Researcher: The target is a co-chaperone DjlA N-terminal domain-containing protein from Hyphomicrobiales, and the site is a mostly helical, arginine-rich surface.

Target sequence: MLEQIRAFLSNLQGDNQRSGPDASDPDVAAVALFYHVIGADGVVDEAEAEALKTMIAEEYADSGNSAKVLLEAGEAADRESVDLYSFTSVLNRSLDPEAKVHFIELLWRLAYADGHRHELEDHVVWRISDLMGVSSRDRVLARQRALKDAGIHGGEHESDGV

Starting minibinder: SLRELLLRAARAIGEARDRTDNPMAKFSYAMAEHDLRAEAEVISPESSPEAFRQVYEVLLSELRDVRDDPAATPELRRESERFIAIAERERNQ

This is the structural model for those sequences.
């Protein structure tokens, strides 16, 4: 499911898991949620895997952990738990309302990286939004911004002409 | 009016929610119905042009999700397409 990213991480790591960051770290919780979204329909393609790596490098550059460490820790946290409540609770304590909407937008950008939407990915983002207290309008509009920024689903707005 | 369109769409989706035995569709339709009713409560003739555009985007997004749901009945798909056509025409005015 997240096998492409897992394979990448396996190539970098021997058998030396010690006290790396865990899901109590908000950046790890965020990455665990990214993995959960892209794995929701059971298939993670190469475009989604690359989008996740790029997103972590861009959006979590100020983390106390490298993108590689965050990807590894987030993948491990997601594999060990399906409890969205635990991950979203960590983010709720660390993010202000604007940052929560931005995070939901990042989830949508990831979901659209492979050029389509799937009902299961939509449901997962909706559940995360609900648990984080993001309004229906903010969630839907964040989705529309992600579609426009990705250019993958932008035909509706580009074809208006006026 | 946009408020009336929101409420008509929400009613149709809510009826589909009540009729379906598919748990994921029931959940999706409940979410869509809730979103549309929430917008119907806040949209008014005094709303800004940008607020109207945003609410049309919400309406169209929810209707397209329902239309494209693999579990949707042919009747629900046809109703969703009718609402989409109305919303697109009104938005472009």
């Amino acid at each position: 499911m997240l096998e492409q990213i897992r394979a990448f991480l396996s190539n970098l790591q021997g058998d030396n898991q010690r006290s790396g960051p865990d899901a109590s770290d908000p950046d790890v919780a965020a990455v665990a949620l990214f993995y959960h979204v892209i794995g929701a329909d059971g298939v993670v393609d190469e475009a989604e895997a690359e989008a996740l790596k790029t997103m972590i490098a861009e959006e979590y550059a100020d983390s106390g952990n490298s993108a590689k460490v965050l990807l590894e820790a987030g993948e491990a946290a997601d594999r060990e738990s399906v409890d969205l409540y635990s991950f979203t609770s960590v983010l709720n304590r660390s993010l202000d309302p604007e940052a929560k909407v931005h995070f939901i937008e990042l989830l949508w950008r990831l979901a659209y990286a492979d050029g389509h939407r799937h009902e299961l990915e939509d449901h997962v983002v909706w559940r995360i939004s609900d648990l984080m207290g993001v309004s229906s309008r903010d969630r839907v509009l964040a989705r529309q911004r992600a579609l426009k920024d990705a250019g993958i689903h932008g035909g509706e707005h580009e074809s208006d002409g006026v | 009016s946009l408020r009336e369109l929101l409420l008509r769409a929400a009613r149709a989706i809510g009826e589909a929610r009540d009729r379906t035995d598919n748990p994921m569709a029931k959940f999706s339709y409940a979410m869509a119905e809730h979103d549309l009713r929430a917008e119907a409560e806040v949209i008014s003739p005094e709303s800004s042009p940008e607020a109207f555009r945003q609410v049309y985007e919400v309406l169209l997004s929810e209707l397209r999700d329902v239309r494209d749901d693999p579990a949707a009945t042919p009747e629900l798909r046809r109703e969703s397409e009718r609402f989409i056509a109305i919303a697109e025409r009104e938005r472009n005015q």

How do they meet?

Modeller: The 93-residue binder mainly uses helices 2 and 3. It faces Trp126, His123, Val140 and nearby charged groups; every residue numbered above 93 is the target's. All structures and outcomes here are computed, and none has been checked by experiment.

Researcher: What does V58I do? The binder's Val58, on helix 3, rests against the target's Arg137 and Val140.

Modeller: It comes out behind the start in the prediction. No reliable binding arrangement emerges, so contacts cannot explain the cost of the extra carbon.

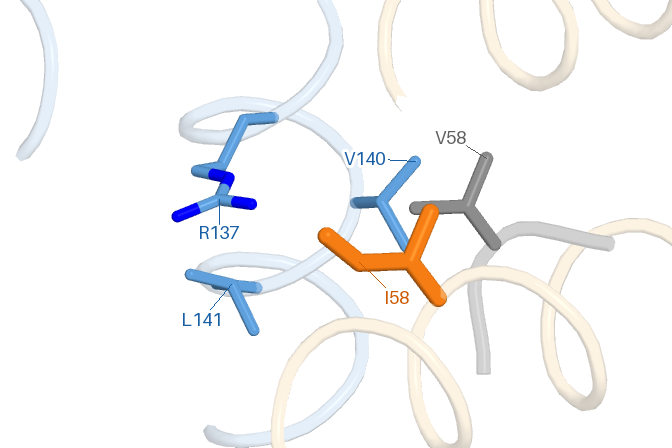
V58I is shown with target Arg137, Val140 and Leu141, with the old side chain gray, the new one orange and target residues blue. In every panel, a dashed line is a polar contact in that particular model; a bond that most other predictions lack is treated as absent in the text.

Researcher: And A38E with P70Y? Ala38 on helix 2 has no steady partner, and the loop residue Pro70 grazes target Glu119.

Modeller: The pair outperforms the start in silico, and both substitutions carry forward. Glu38 hydrogen-bonds to target Ser136, while Tyr70 makes no lasting contact. The new bond may help, but neither substitution is tested alone.

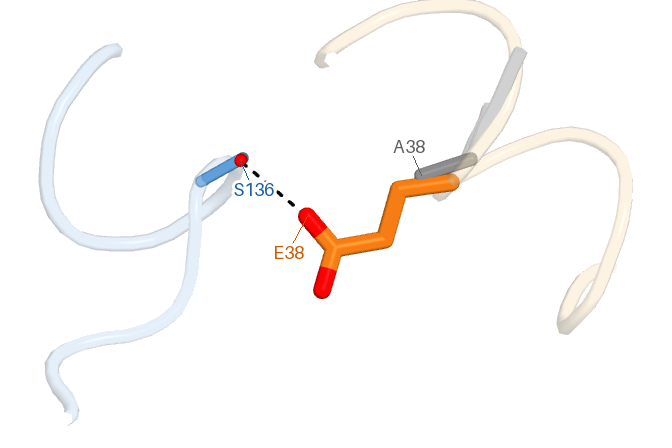
A38E is shown beside target Ser136.

Researcher: What about H34Y on helix 2, where histidine only brushes target Ser136?

Modeller: In the prediction it comes out ahead of the best design so far, and it is kept. Tyr34 lies against target Trp126. Binder Ser28 gains a hydrogen bond to Glu119 and Met31 reaches His123, though helix 3 loses some packing. The benefit could be local or come from these wider adjustments.

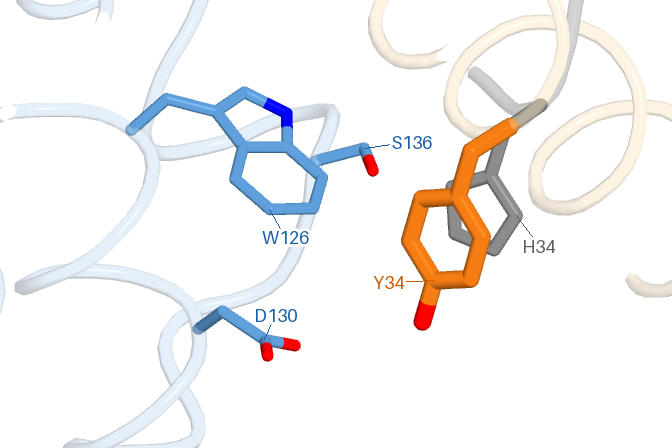
H34Y appears with target Trp126, Asp130 and Ser136.

Researcher: E62D shortens a helix 3 glutamate that lightly touches target Arg139, Val140 and Arg143. How does it fare?

Modeller: It falls far behind in the prediction. The binder sits differently, with Asp62 near the target's similarly charged Asp130. Glutamate's longer reach may be needed to engage the arginines.

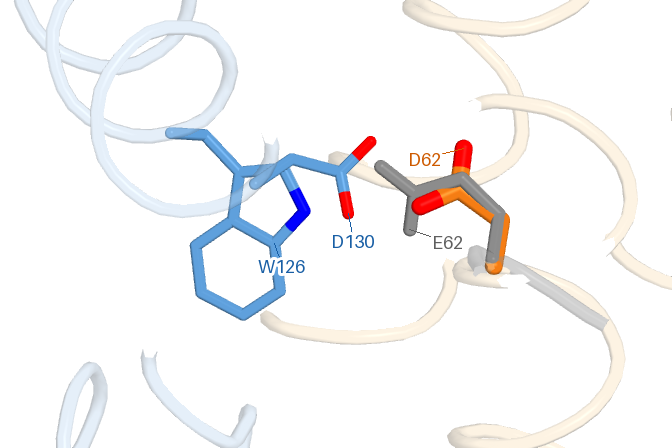
E62D is shown with target Trp126 and Asp130, the old binder overlaid on the new pose.

Researcher: What happens with V58Y, putting a ring where valine meets target Arg137 and Val140?

Modeller: That design underperforms heavily in silico. The binder adopts another placement, with Tyr58 against target Arg127 and Asp130. The ring is probably too bulky for valine's spot.

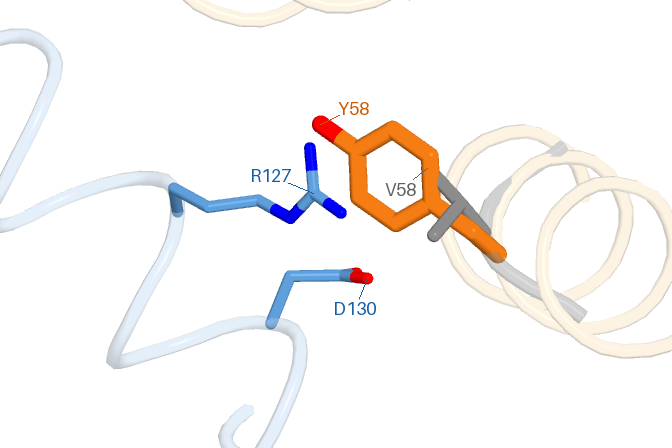
V58Y is shown with target Arg127 and Asp130, the old binder overlaid on the new pose.

Researcher: And D35R? Asp35 on helix 2 touches and hydrogen-bonds to target Ser136, and forms a salt bridge with Arg139.

Modeller: The prediction puts it far behind. In an altered pose, Arg35 lies against target Arg127, positive beside positive. Reversing the charge likely turns attraction to Arg139 into repulsion.

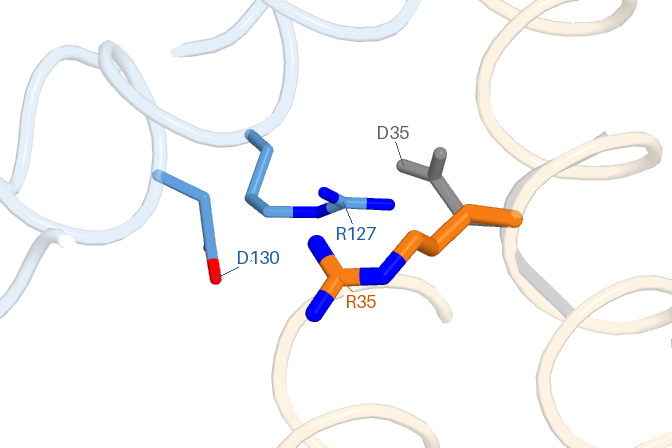
D35R is shown with target Arg127 and Asp130, the old binder overlaid on the new pose.

Researcher: D69H changes a loop aspartate that sits near target Glu119, another acid. What follows?

Modeller: It outperforms the best design so far in silico, joining A38E, P70Y and H34Y. His69 rests on Glu119 and hydrogen-bonds to it, plausibly replacing repulsion with a favorable contact.

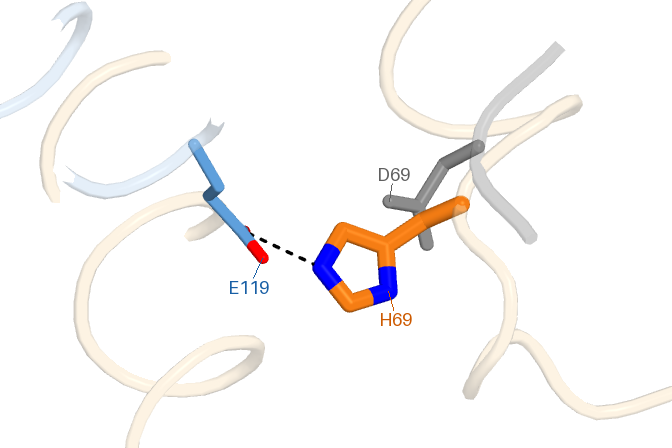
D69H appears beside target Glu119.

Researcher: How about V58L, again at the valine against target Arg137 and Val140?

Modeller: It comes out about level in the prediction, so valine stays. Leu58 keeps both partners and adds Ser136, while binder Glu39 loses its hydrogen bond to the Arg137 backbone. These changes may cancel. Since isoleucine falls behind, shape seems to matter as well as size.

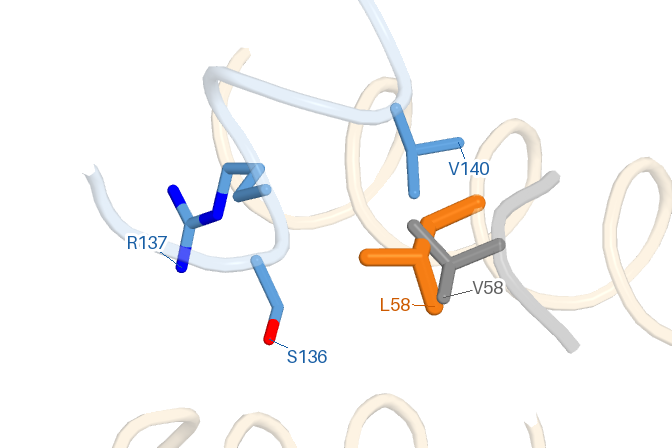
V58L is shown with target Ser136, Arg137 and Val140.

Researcher: What of D35Q with Y70R? Asp35 now hydrogen-bonds to target Trp126 and Ser136 and pairs with Arg139, while Tyr70 skims Glu119.

Modeller: Together they underperform by a wide margin in silico, with no dependable pose. Losing the charge facing Arg139 is a plausible cause, but this design cannot separate the substitutions.

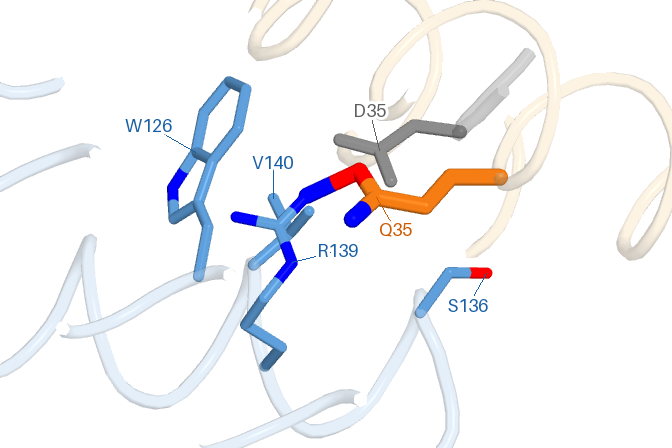
D35Q appears with target Trp126, Ser136, Arg139 and Val140.

Researcher: And F27Y with E39W, both on helix 2? Phe27 leans on target His123. Glu39 lies along Arg137, forming a salt bridge and a hydrogen bond to its backbone.

Modeller: This design lands far behind in the prediction, and its placement is uncertain. Tryptophan cannot supply the salt bridge, although the added hydroxyl at position 27 could also contribute.

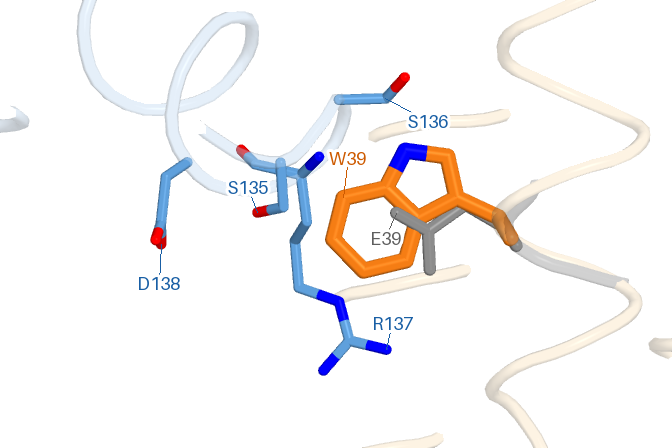
E39W is shown with target Ser135, Ser136, Arg137 and Asp138, the variant overlaid on the earlier design's pose.

Researcher: Ser28 on helix 2 hydrogen-bonds to target Glu119 and His123. What does S28A do?

Modeller: It underperforms sharply in silico. Ala28 has no steady partner, binder Met24 and Met31 lose His123, and His69 loses its hydrogen bond to Glu119. The serine hydroxyl seems to hold this end of the interface in register.

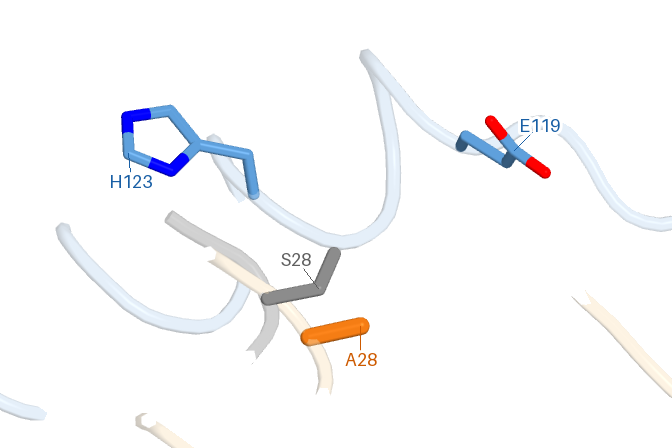
S28A appears with target Glu119 and His123.

Researcher: What about M31R, where the helix 2 methionine nestles against target His123 and Trp126?

Modeller: It comes out behind in the prediction. Arg31 still touches Trp126 but approaches target Arg139 and Arg143. Binder Ser28 loses its bond to His123, Tyr34 its contact with Trp126, and Glu62 a salt bridge it now has with Arg143. Charge repulsion probably unsettles the area.

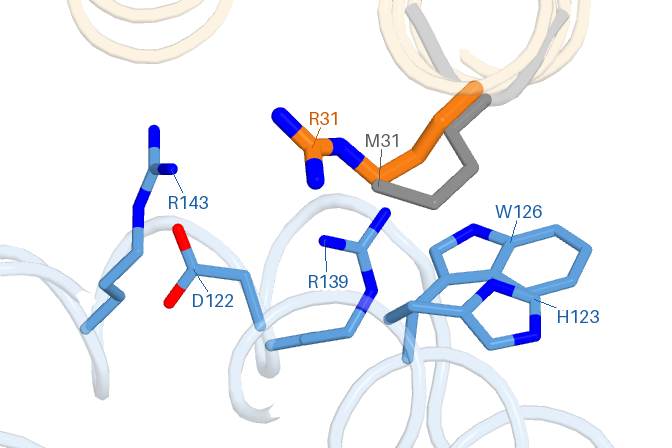
M31R is shown with target His123, Trp126, Arg139 and Arg143.

Researcher: And D35Q alone, at the aspartate engaging target Trp126, Ser136 and Arg139?

Modeller: The prediction leaves it far behind, without a trustworthy pose, so this substitution needs no help from Y70R to do harm. Glutamine can hydrogen-bond but is neutral and longer, suggesting that aspartate's charge, short reach or both matter.

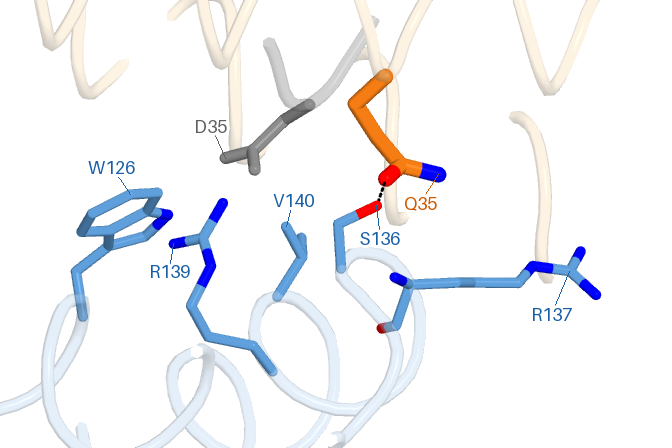
D35Q is shown with target Trp126, Ser136, Arg137 and Arg139.

Researcher: How do S28H and D65Q fare together? Ser28 bonds to target Glu119 and His123, and Asp65 on helix 3 forms salt bridges with Arg117 and Arg143.

Modeller: They underperform the best design so far in silico. His28 merely rests against Glu119, Gln65 hydrogen-bonds to Arg143, and binder Met24 and Met31 lose packing. Both substitutions give up polar interactions, so either could be responsible.

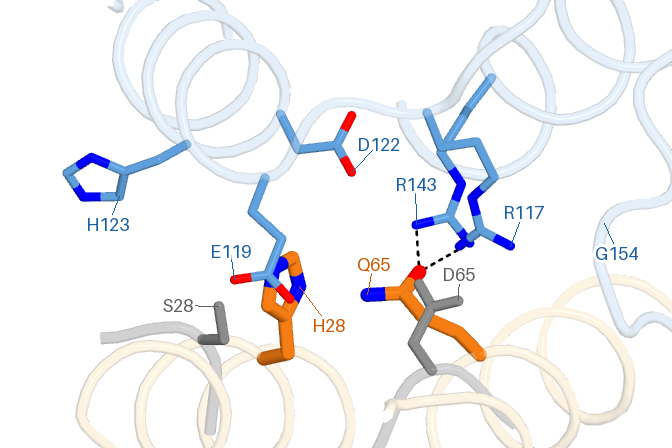
D65Q and S28H appear with target Arg117, Glu119, His123 and Arg143.

Researcher: What about V58A with R64K on helix 3? Val58 meets target Arg137 and Val140, and Arg64 touches His157.

Modeller: That pair comes out far behind in the prediction. Ala58 touches Val140 and Gln144, Lys64 has no stable partner, and binder Glu39 and Gln54 lose contacts with Arg137. Alanine may be too small to support that arginine, but its effect is not isolated.

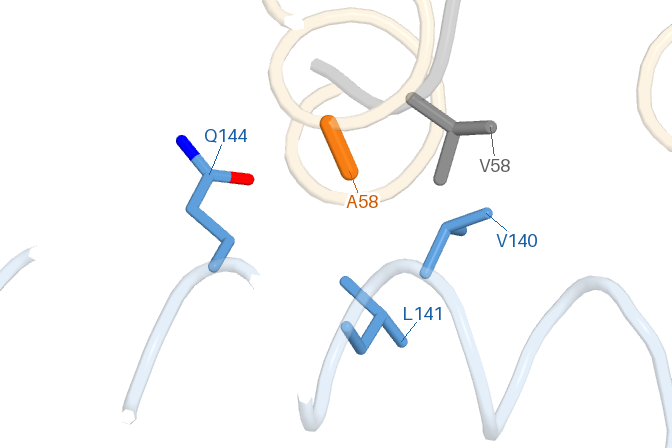
V58A is shown with target Val140, Leu141 and Gln144, the old binder overlaid on the new pose.

Researcher: And Y34N, replacing the tyrosine against target Trp126?

Modeller: It roughly ties in silico, and tyrosine is retained. Asn34 only grazes Ser136, while binder Phe27 picks up Trp126, perhaps compensating. The tyrosine ring therefore seems dispensable here.

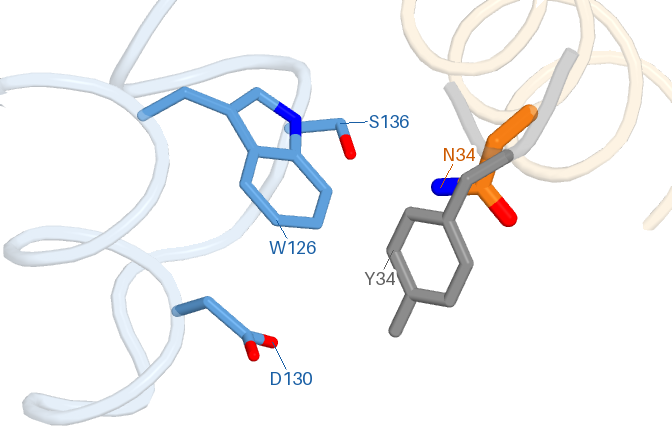
Y34N appears with target Trp126, Asp130 and Ser136.

Researcher: What does Q54M do, where the helix 3 glutamine lies against target Arg137 and Leu141?

Modeller: The predicted standing is essentially unchanged, so glutamine stays. Met54 keeps the same partners, and binder Tyr70 gains a hydrogen bond to Glu119. Side-chain length may count for more than polarity here.

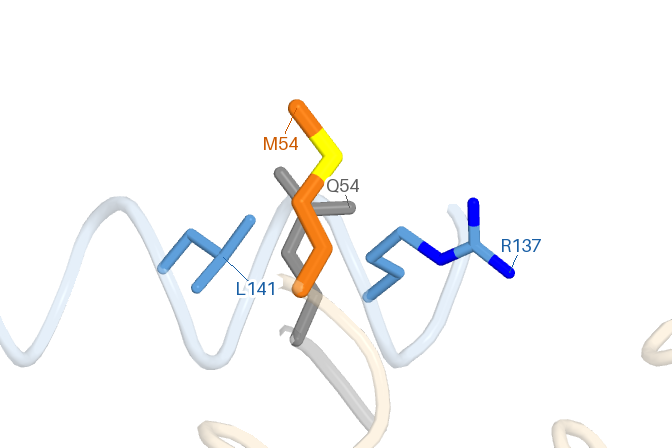
Q54M is shown with target Arg137 and Leu141.

Researcher: Which design is best overall?

Modeller: The one carrying H34Y, A38E, D69H and P70Y. It comes out far ahead of the start in the prediction, with a confidently modelled interface.

Final sequence: SLRELLLRAARAIGEARDRTDNPMAKFSYAMAEYDLREEAEVISPESSPEAFRQVYEVLLSELRDVRDHYAATPELRRESERFIAIAERERNQ

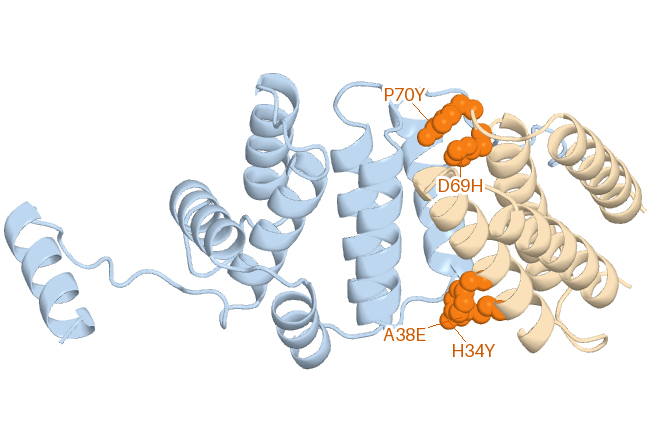
The whole final complex shows the target in pale blue and the binder in pale orange, with side chains that differ from the start as orange spheres.

Researcher: What does this target want from a binder?

Modeller: The predictions favor acids facing its arginines. Asp35 against Arg139 has the clearest support, and position 62, near Arg143, prefers glutamate to aspartate. Glu39 and Asp65 fit the pattern, and Glu38 bonds to Ser136, though their evidence comes from paired substitutions.

Around target Glu119 and His123, they favor hydrogen-bonding partners, namely serine at 28 and histidine at 69. For packing, they favor methionine at 31 against Trp126, and valine or leucine at 58 against Arg137 and Val140. Position 34 accepts tyrosine or asparagine, and 54 glutamine or methionine.

For predicted binding, avoid positive charge at 31 or 35, glutamine at 35, aspartate at 69, alanine at 28, and isoleucine or tyrosine at 58.